The binder covered a mostly helical surface on a bacterial acyl-CoA dehydrogenase family protein, where aromatic and aliphatic side chains lay between charged ones. It was a 74-residue minibinder that made contact mainly through its first and third helices. All structures and binding effects described here were computed, and none was measured.

Target sequence: MSKMISELLVEDMTAEERERAERVESILPTLRERATVTDKEGQFNPDNVRLLADAGLLGLVVPKQYGGLGGGLRDWAAACFAIGTVCPSTGLAYFFHNTSASRGTLALSALEEGLFNAEEAPKVKAFAEKVLYTMG

Starting binder sequence: SELSPRQRQFLRLIVGFLEEERDLYLRALEKGWGDSAETQDTIDKYDAFISLLRGAETYEDVKAAFSRAARLFP

Predicted complex (target, then binder):
Amino acid sequence: MSKMISELLVEDMTAEERERAERVESILPTLRERATVTDKEGQFNPDNVRLLADAGLLGLVVPKQYGGLGGGLRDWAAACFAIGTVCPSTGLAYFFHNTSASRGTLALSALEEGLFNAEEAPKVKAFAEKVLYTMG
Amino acid sequence: SELSPRQRQFLRLIVGFLEEERDLYLRALEKGWGDSAETQDTIDKYDAFISLLRGAETYEDVKAAFSRAARLFP
């Protein structure tokens, strides 16, 4: 259980993926311990937001240029699965947090590929940067 | 070992999110935005990952799906 992310990401894990996985694994024991008290009725423990923030995990999928960890889709999916298995209420909250951040990242990728016209592009950029700096 | 009900719940959430992301690329393909071959390749990668997760019955199946995803989404 404590090495769940390392097991999920198995071979070919990059050094950056390993670092992100280690951050998640470092908080799982605390999340599990707290969950025995808080998850009986699906209640969310706000102290777990601080735990995620202190590990830098609120910016998991935010690009490094915006202060995040630069994680990709499988970093996100593996982290949400592991956290949700250990503490369902935190896992659910973290899942929705990351979907918001991934919308900003997706918008930036679409900008880089030229998918928006000259009128749309500045608005999409402003939106994506606001989301990513807020989430980072 | 067989997936717990909680693990299945979170896999369904992840699959739902992946389906929403794939649908954005499908919409881009329909609108003719971007390179259609690259967009179709991305859709195929999402579909492959979704299929593996939907078919997962054991923790080992989930590990295999994420290992496969490492090569799909570098």

Each variant was compared with the template, the best design up to that point. Mutations always refer to the binder.

The first variant combined F17M and A69G. In helix 1, F17 had lain against target L73, W76, F95, T99 and S102, while A69 in helix 3 had touched target R74. The pair was predicted to weaken binding and gave no reliable pose. Losing a broad ring or placing flexible glycine in a helix could each have been responsible.

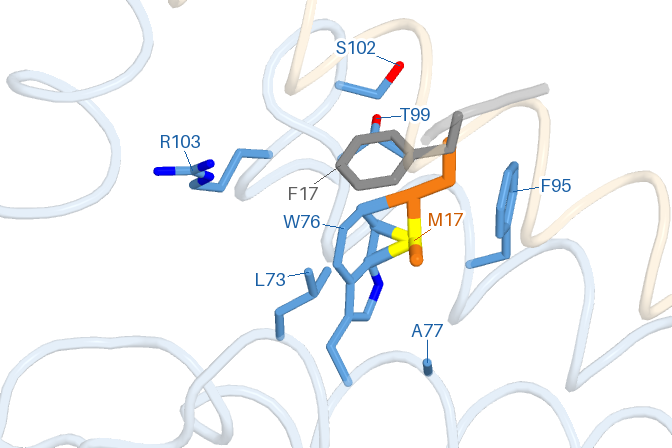
F17M beside target W76, F95 and T99, with the old side chain gray, the new one orange and target residues blue. Each close-up shows one of several predicted models, with close polar atoms joined by dashes; a bond that most other predictions lack is treated as absent in the text.

Q7L replaced a helix 1 glutamine that rested on target F81 and T85. Predicted binding weakened, and the binder could not be placed with confidence. Leucine's inability to hydrogen bond may have mattered beside a threonine.

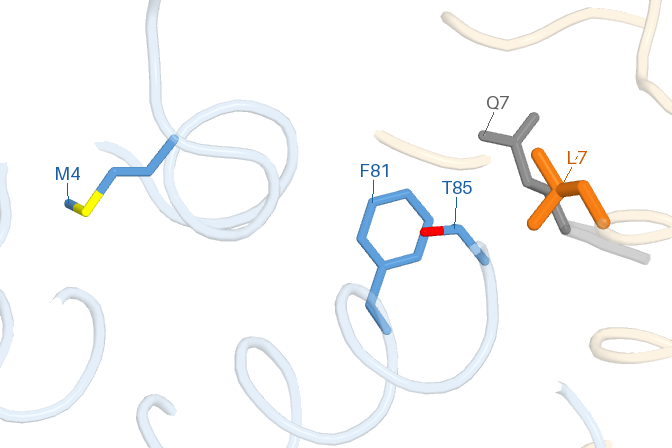
Q7L with target M4, F81 and T85.

In helix 3, F66V removed a ring that contacted target L8, A77 and A78. This was predicted to weaken binding. No dependable pose emerged, and valine was probably too short to cover that nonpolar patch.

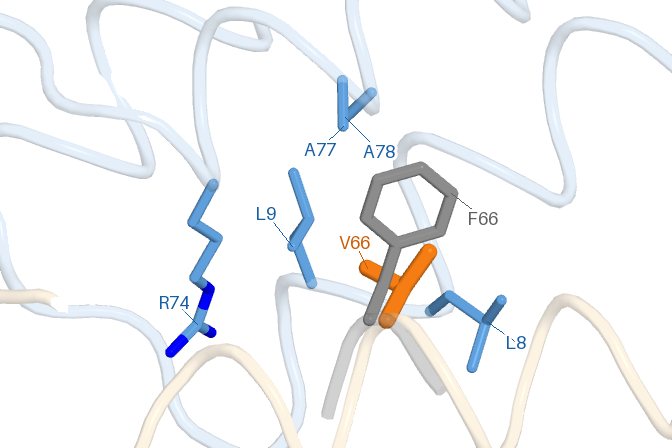
F66V with target L8, A77 and A78.

F66E put a carboxylate in place of the same ring. Binding was predicted to weaken, with the pose left uncertain. A charge would be costly to bury against leucine and alanines.

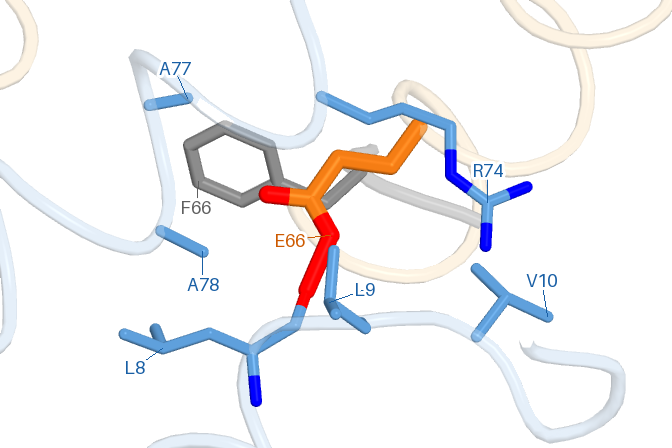
F66E with target L8, R74, A77 and A78.

V62F enlarged a helix 3 residue that touched target F81. The model predicted weaker binding and did not settle on a pose. The space beside F81 may have been too tight for another ring.

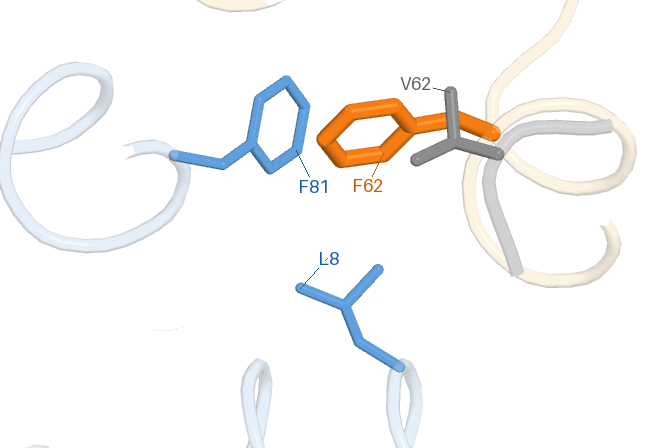
V62F laid onto the earlier design's pose, with target L8 and F81.

L13I and K63R came together, altering a helix 1 contact with target F95 and a helix 3 contact with target E7. They were predicted to weaken binding. With no trustworthy pose, the effect could not be traced to either mutation.

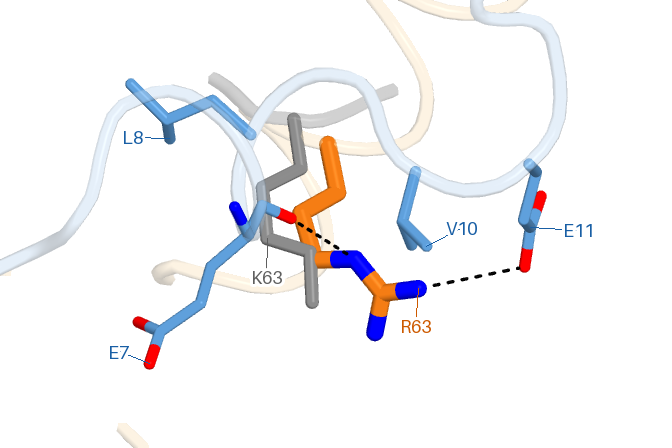
K63R with target E7, L8, V10 and E11.

L11V shortened a helix 1 side chain that leaned on target F81. Weaker binding was predicted, and the placement was unreliable. Valine has less reach than leucine and suits helices less well, either of which might have contributed.

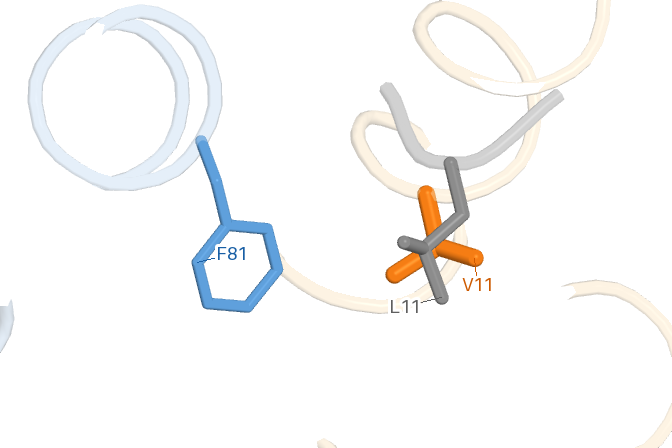
L11V with target F81.

F10M exchanged a helix 1 ring that sat against target G84, P88, G91 and L92. It was predicted to strengthen binding greatly and became the template. The methionine kept target G91 and reached C80 and F95, suggesting that a slender, flexible chain fitted where a rigid ring could not. Binder Q7 also gained a hydrogen bond to target T85, although binder I14 and A70 lost contact with target F81 and R74, respectively.

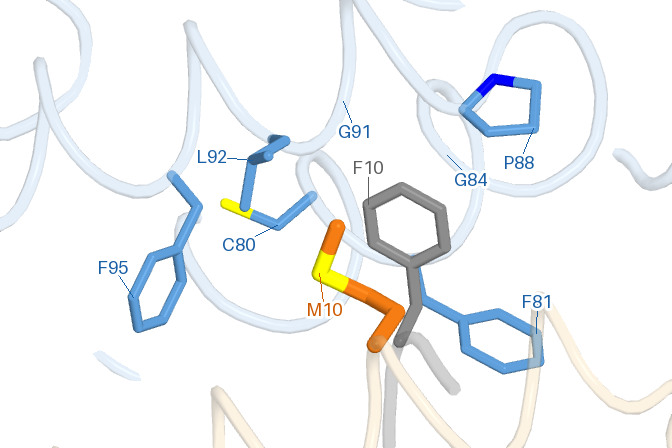
F10M with target C80, G84, P88, G91, L92 and F95.

E20Y in helix 1 and R71K in helix 3 changed residues that had no persistent target contact in this template. Together they were predicted to weaken binding. Y20 found no steady partner and K71 only grazed target D12. Binder A70 gained contact with target D12, while K63 and F66 lost target E7 and L9, respectively. These changes offered no clear explanation.

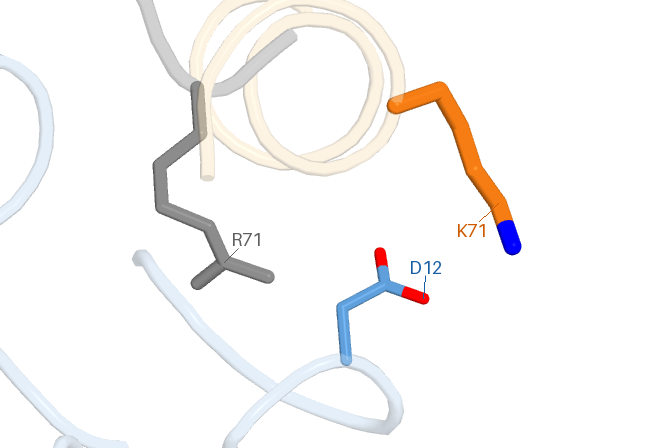
R71K near target D12, with the old binder laid onto the new pose.

L11W was paired with A69Q, enlarging the leucine on target F81 and an alanine that only brushed target R74. Predicted binding weakened sharply. W11 still touched F81 and Q69 met target A78, but the binder shifted. Its Q7 and K63 lost packing against target T85 and E7, while its L24 and W33 reached target R103 and L115. Added bulk at either position may have displaced it.

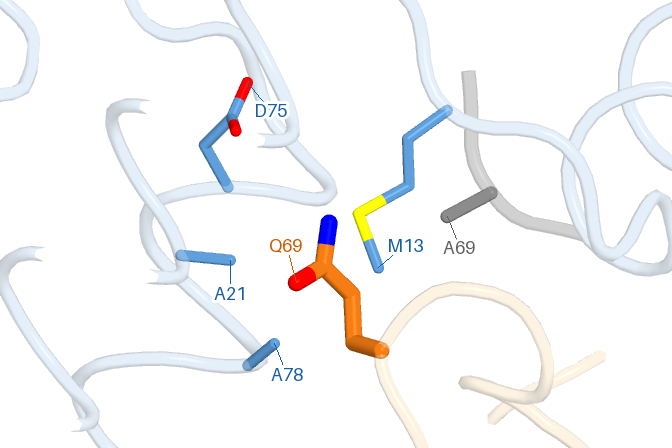
A69Q with target D75 and A78, with the old binder laid onto the new pose.

K63R was then tried alone, replacing a lysine that lay along target E7 and L8. It was predicted to weaken binding greatly, and no credible pose remained. Since the charge was preserved, arginine's broader tip may have been the difficulty.

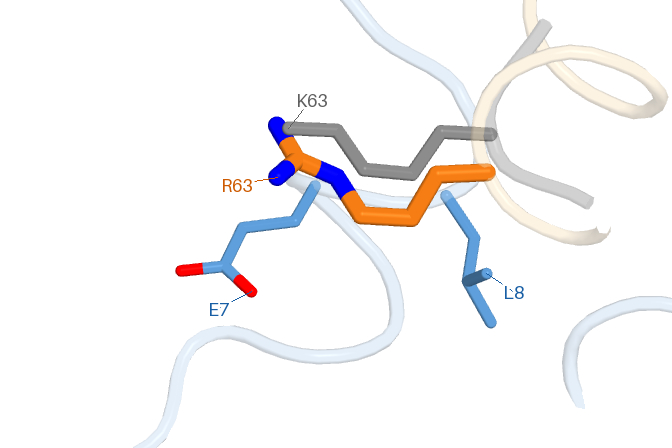
K63R with target E7 and L8.

F49W and S67R changed a helix 2 ring that touched target A77 and a helix 3 serine that skimmed target L8. The pair was predicted to strengthen binding, and both were carried forward. W49 spread across target L73, R74 and A77, whereas R67 still only skimmed L8. Binder Y59 and K63 lost contact with target L8, and F66 with target L9. The larger ring was a plausible source of the gain, but neither mutation was tested alone.

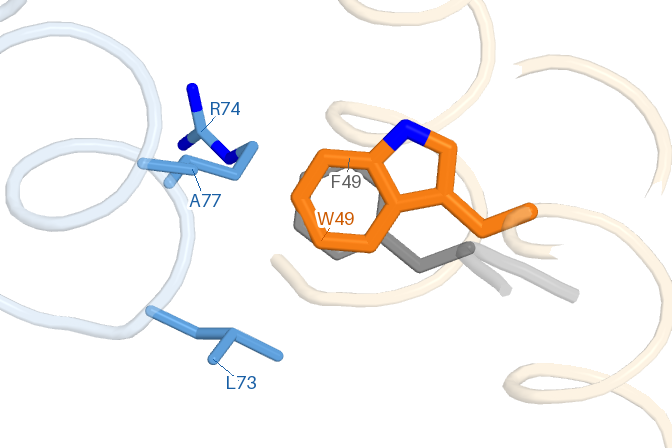
F49W with target L73, R74 and A77.

Y59K replaced a helix 3 tyrosine that contacted target M4, E7 and F81 and hydrogen bonded to E7. A large loss of binding strength was predicted. The lysine held no steady contact, and binder M10 lost target F95, though F66 regained target L9. A positive charge near E7 apparently could not substitute for the ring and its hydroxyl.

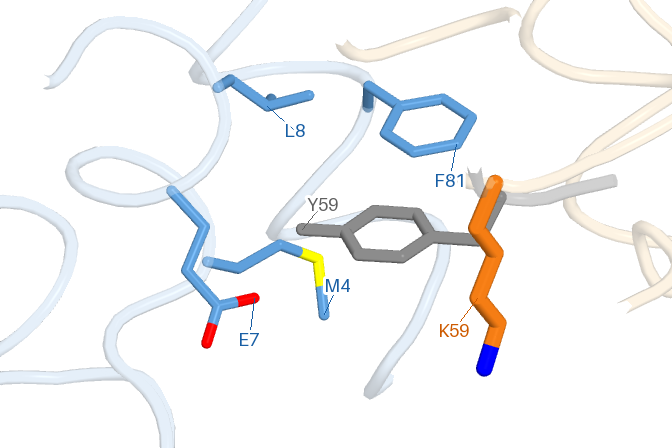
Y59K with target M4, E7, L8 and F81.

Y59R offered arginine in place of that same tyrosine. This was predicted to weaken binding, though less severely than lysine. R59 formed a salt bridge with target E7, which probably made up only partly for the lost packing on target M4 and F81.

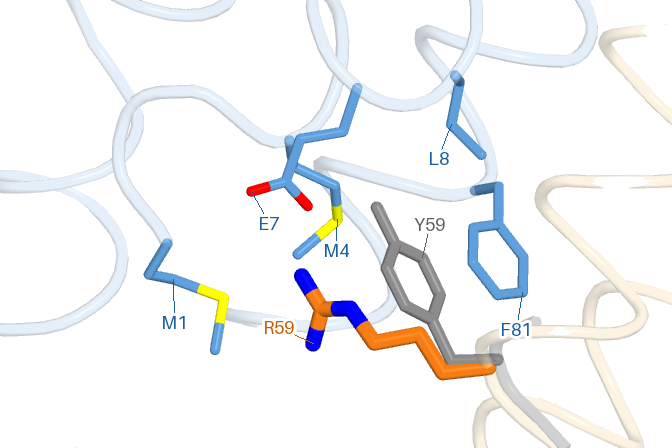
Y59R with target M4, E7, L8 and F81.

F17W enlarged the ring that now rested on target W76, F95 and T99. Predicted binding was essentially unchanged, so the template stayed. Tryptophan touched the same residues, suggesting that the site had room for extra bulk but gained nothing from it.

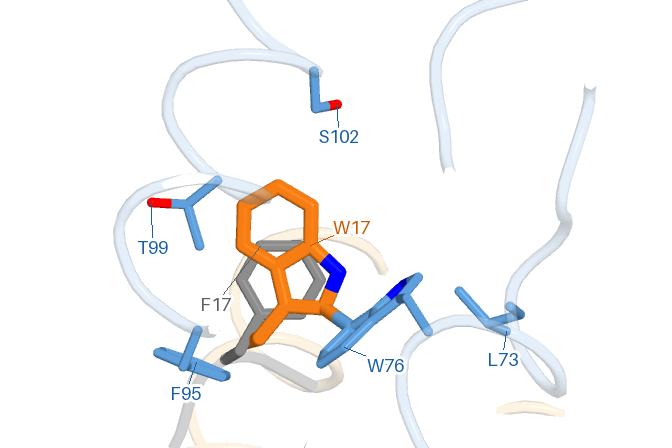
F17W with target W76, F95, T99 and S102.

M10F restored the starting residue where methionine contacted target C80, F81, G91 and F95. The reversal was predicted to weaken binding greatly and left the pose unresolved. It supported the inference that a rigid ring fitted this site poorly.

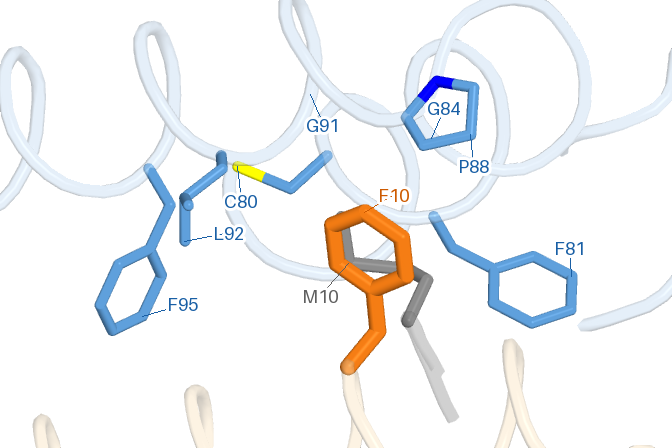
M10F with target C80, F81, G91 and F95.

M10L substituted a branched side chain for the same methionine. The prediction was weaker binding. Leucine touched target G84 in place of the methionine's partners, while binder I14 picked up target F95. Hydrophobicity alone seemed insufficient without methionine's unbranched reach.

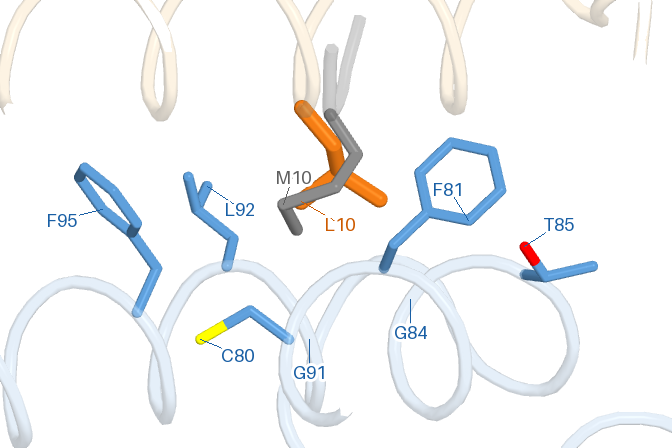
M10L with target C80, F81, G84, G91 and F95.

F17R introduced a charged side chain in place of the ring on target W76, F95 and T99. It was predicted to strengthen binding greatly and was kept. Arginine preserved those contacts and added a hydrogen bond to target S102, despite lying near the like charge of target R103. Binder E21 and L24 gained contact with target L106, and L24 also with target A110, while L18 lost target L73. Arginine's long stem probably supplied the packing while its tip reached a polar partner, a combination not seen with the other residues tried here.

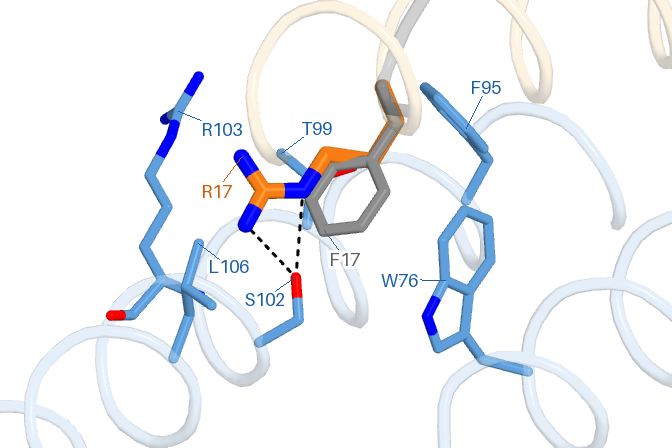
F17R with target W76, F95, T99, S102 and R103, with the old binder laid onto the new pose.

The best design overall carried F10M, F17R, F49W and S67R. It was predicted to bind far more strongly than the starting design, with a confidently modelled interface.

Final binder sequence: SELSPRQRQMLRLIVGRLEEERDLYLRALEKGWGDSAETQDTIDKYDAWISLLRGAETYEDVKAAFRRAARLFP

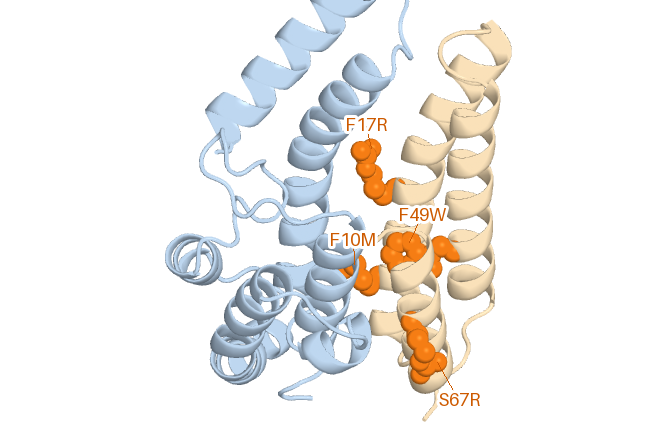
The final complex, with the target pale blue, the binder pale orange and the side chains that differ from the start as orange spheres.

In helix 1, the predictions favored a slender methionine at position 10, against target C80, F81, G91 and F95, over leucine or phenylalanine. At position 17 they favored arginine, able both to lie along target W76, F95 and T99 and to hydrogen bond to S102. Around target F81 they favored keeping the binder's polar Q7, which bonded to target T85, and its moderately sized L11 and V62.

In helix 3, the predictions favored aromatic Y59 against target M4, E7 and F81, lysine at 63, and aromatic F66 over target L8, A77 and A78. Binder W49, covering target L73, R74 and A77, was favored together with R67. The final model also paired binder E20 and R27 with target R103 and E120 and laid binder W33 on the target loop around L115, although no variant isolated these contacts. The changes to avoid, as predicted, were leucine at 7, valine at 11, a charge replacing the ring at 59, a ring at 62, arginine at 63, and a small or acidic residue at 66.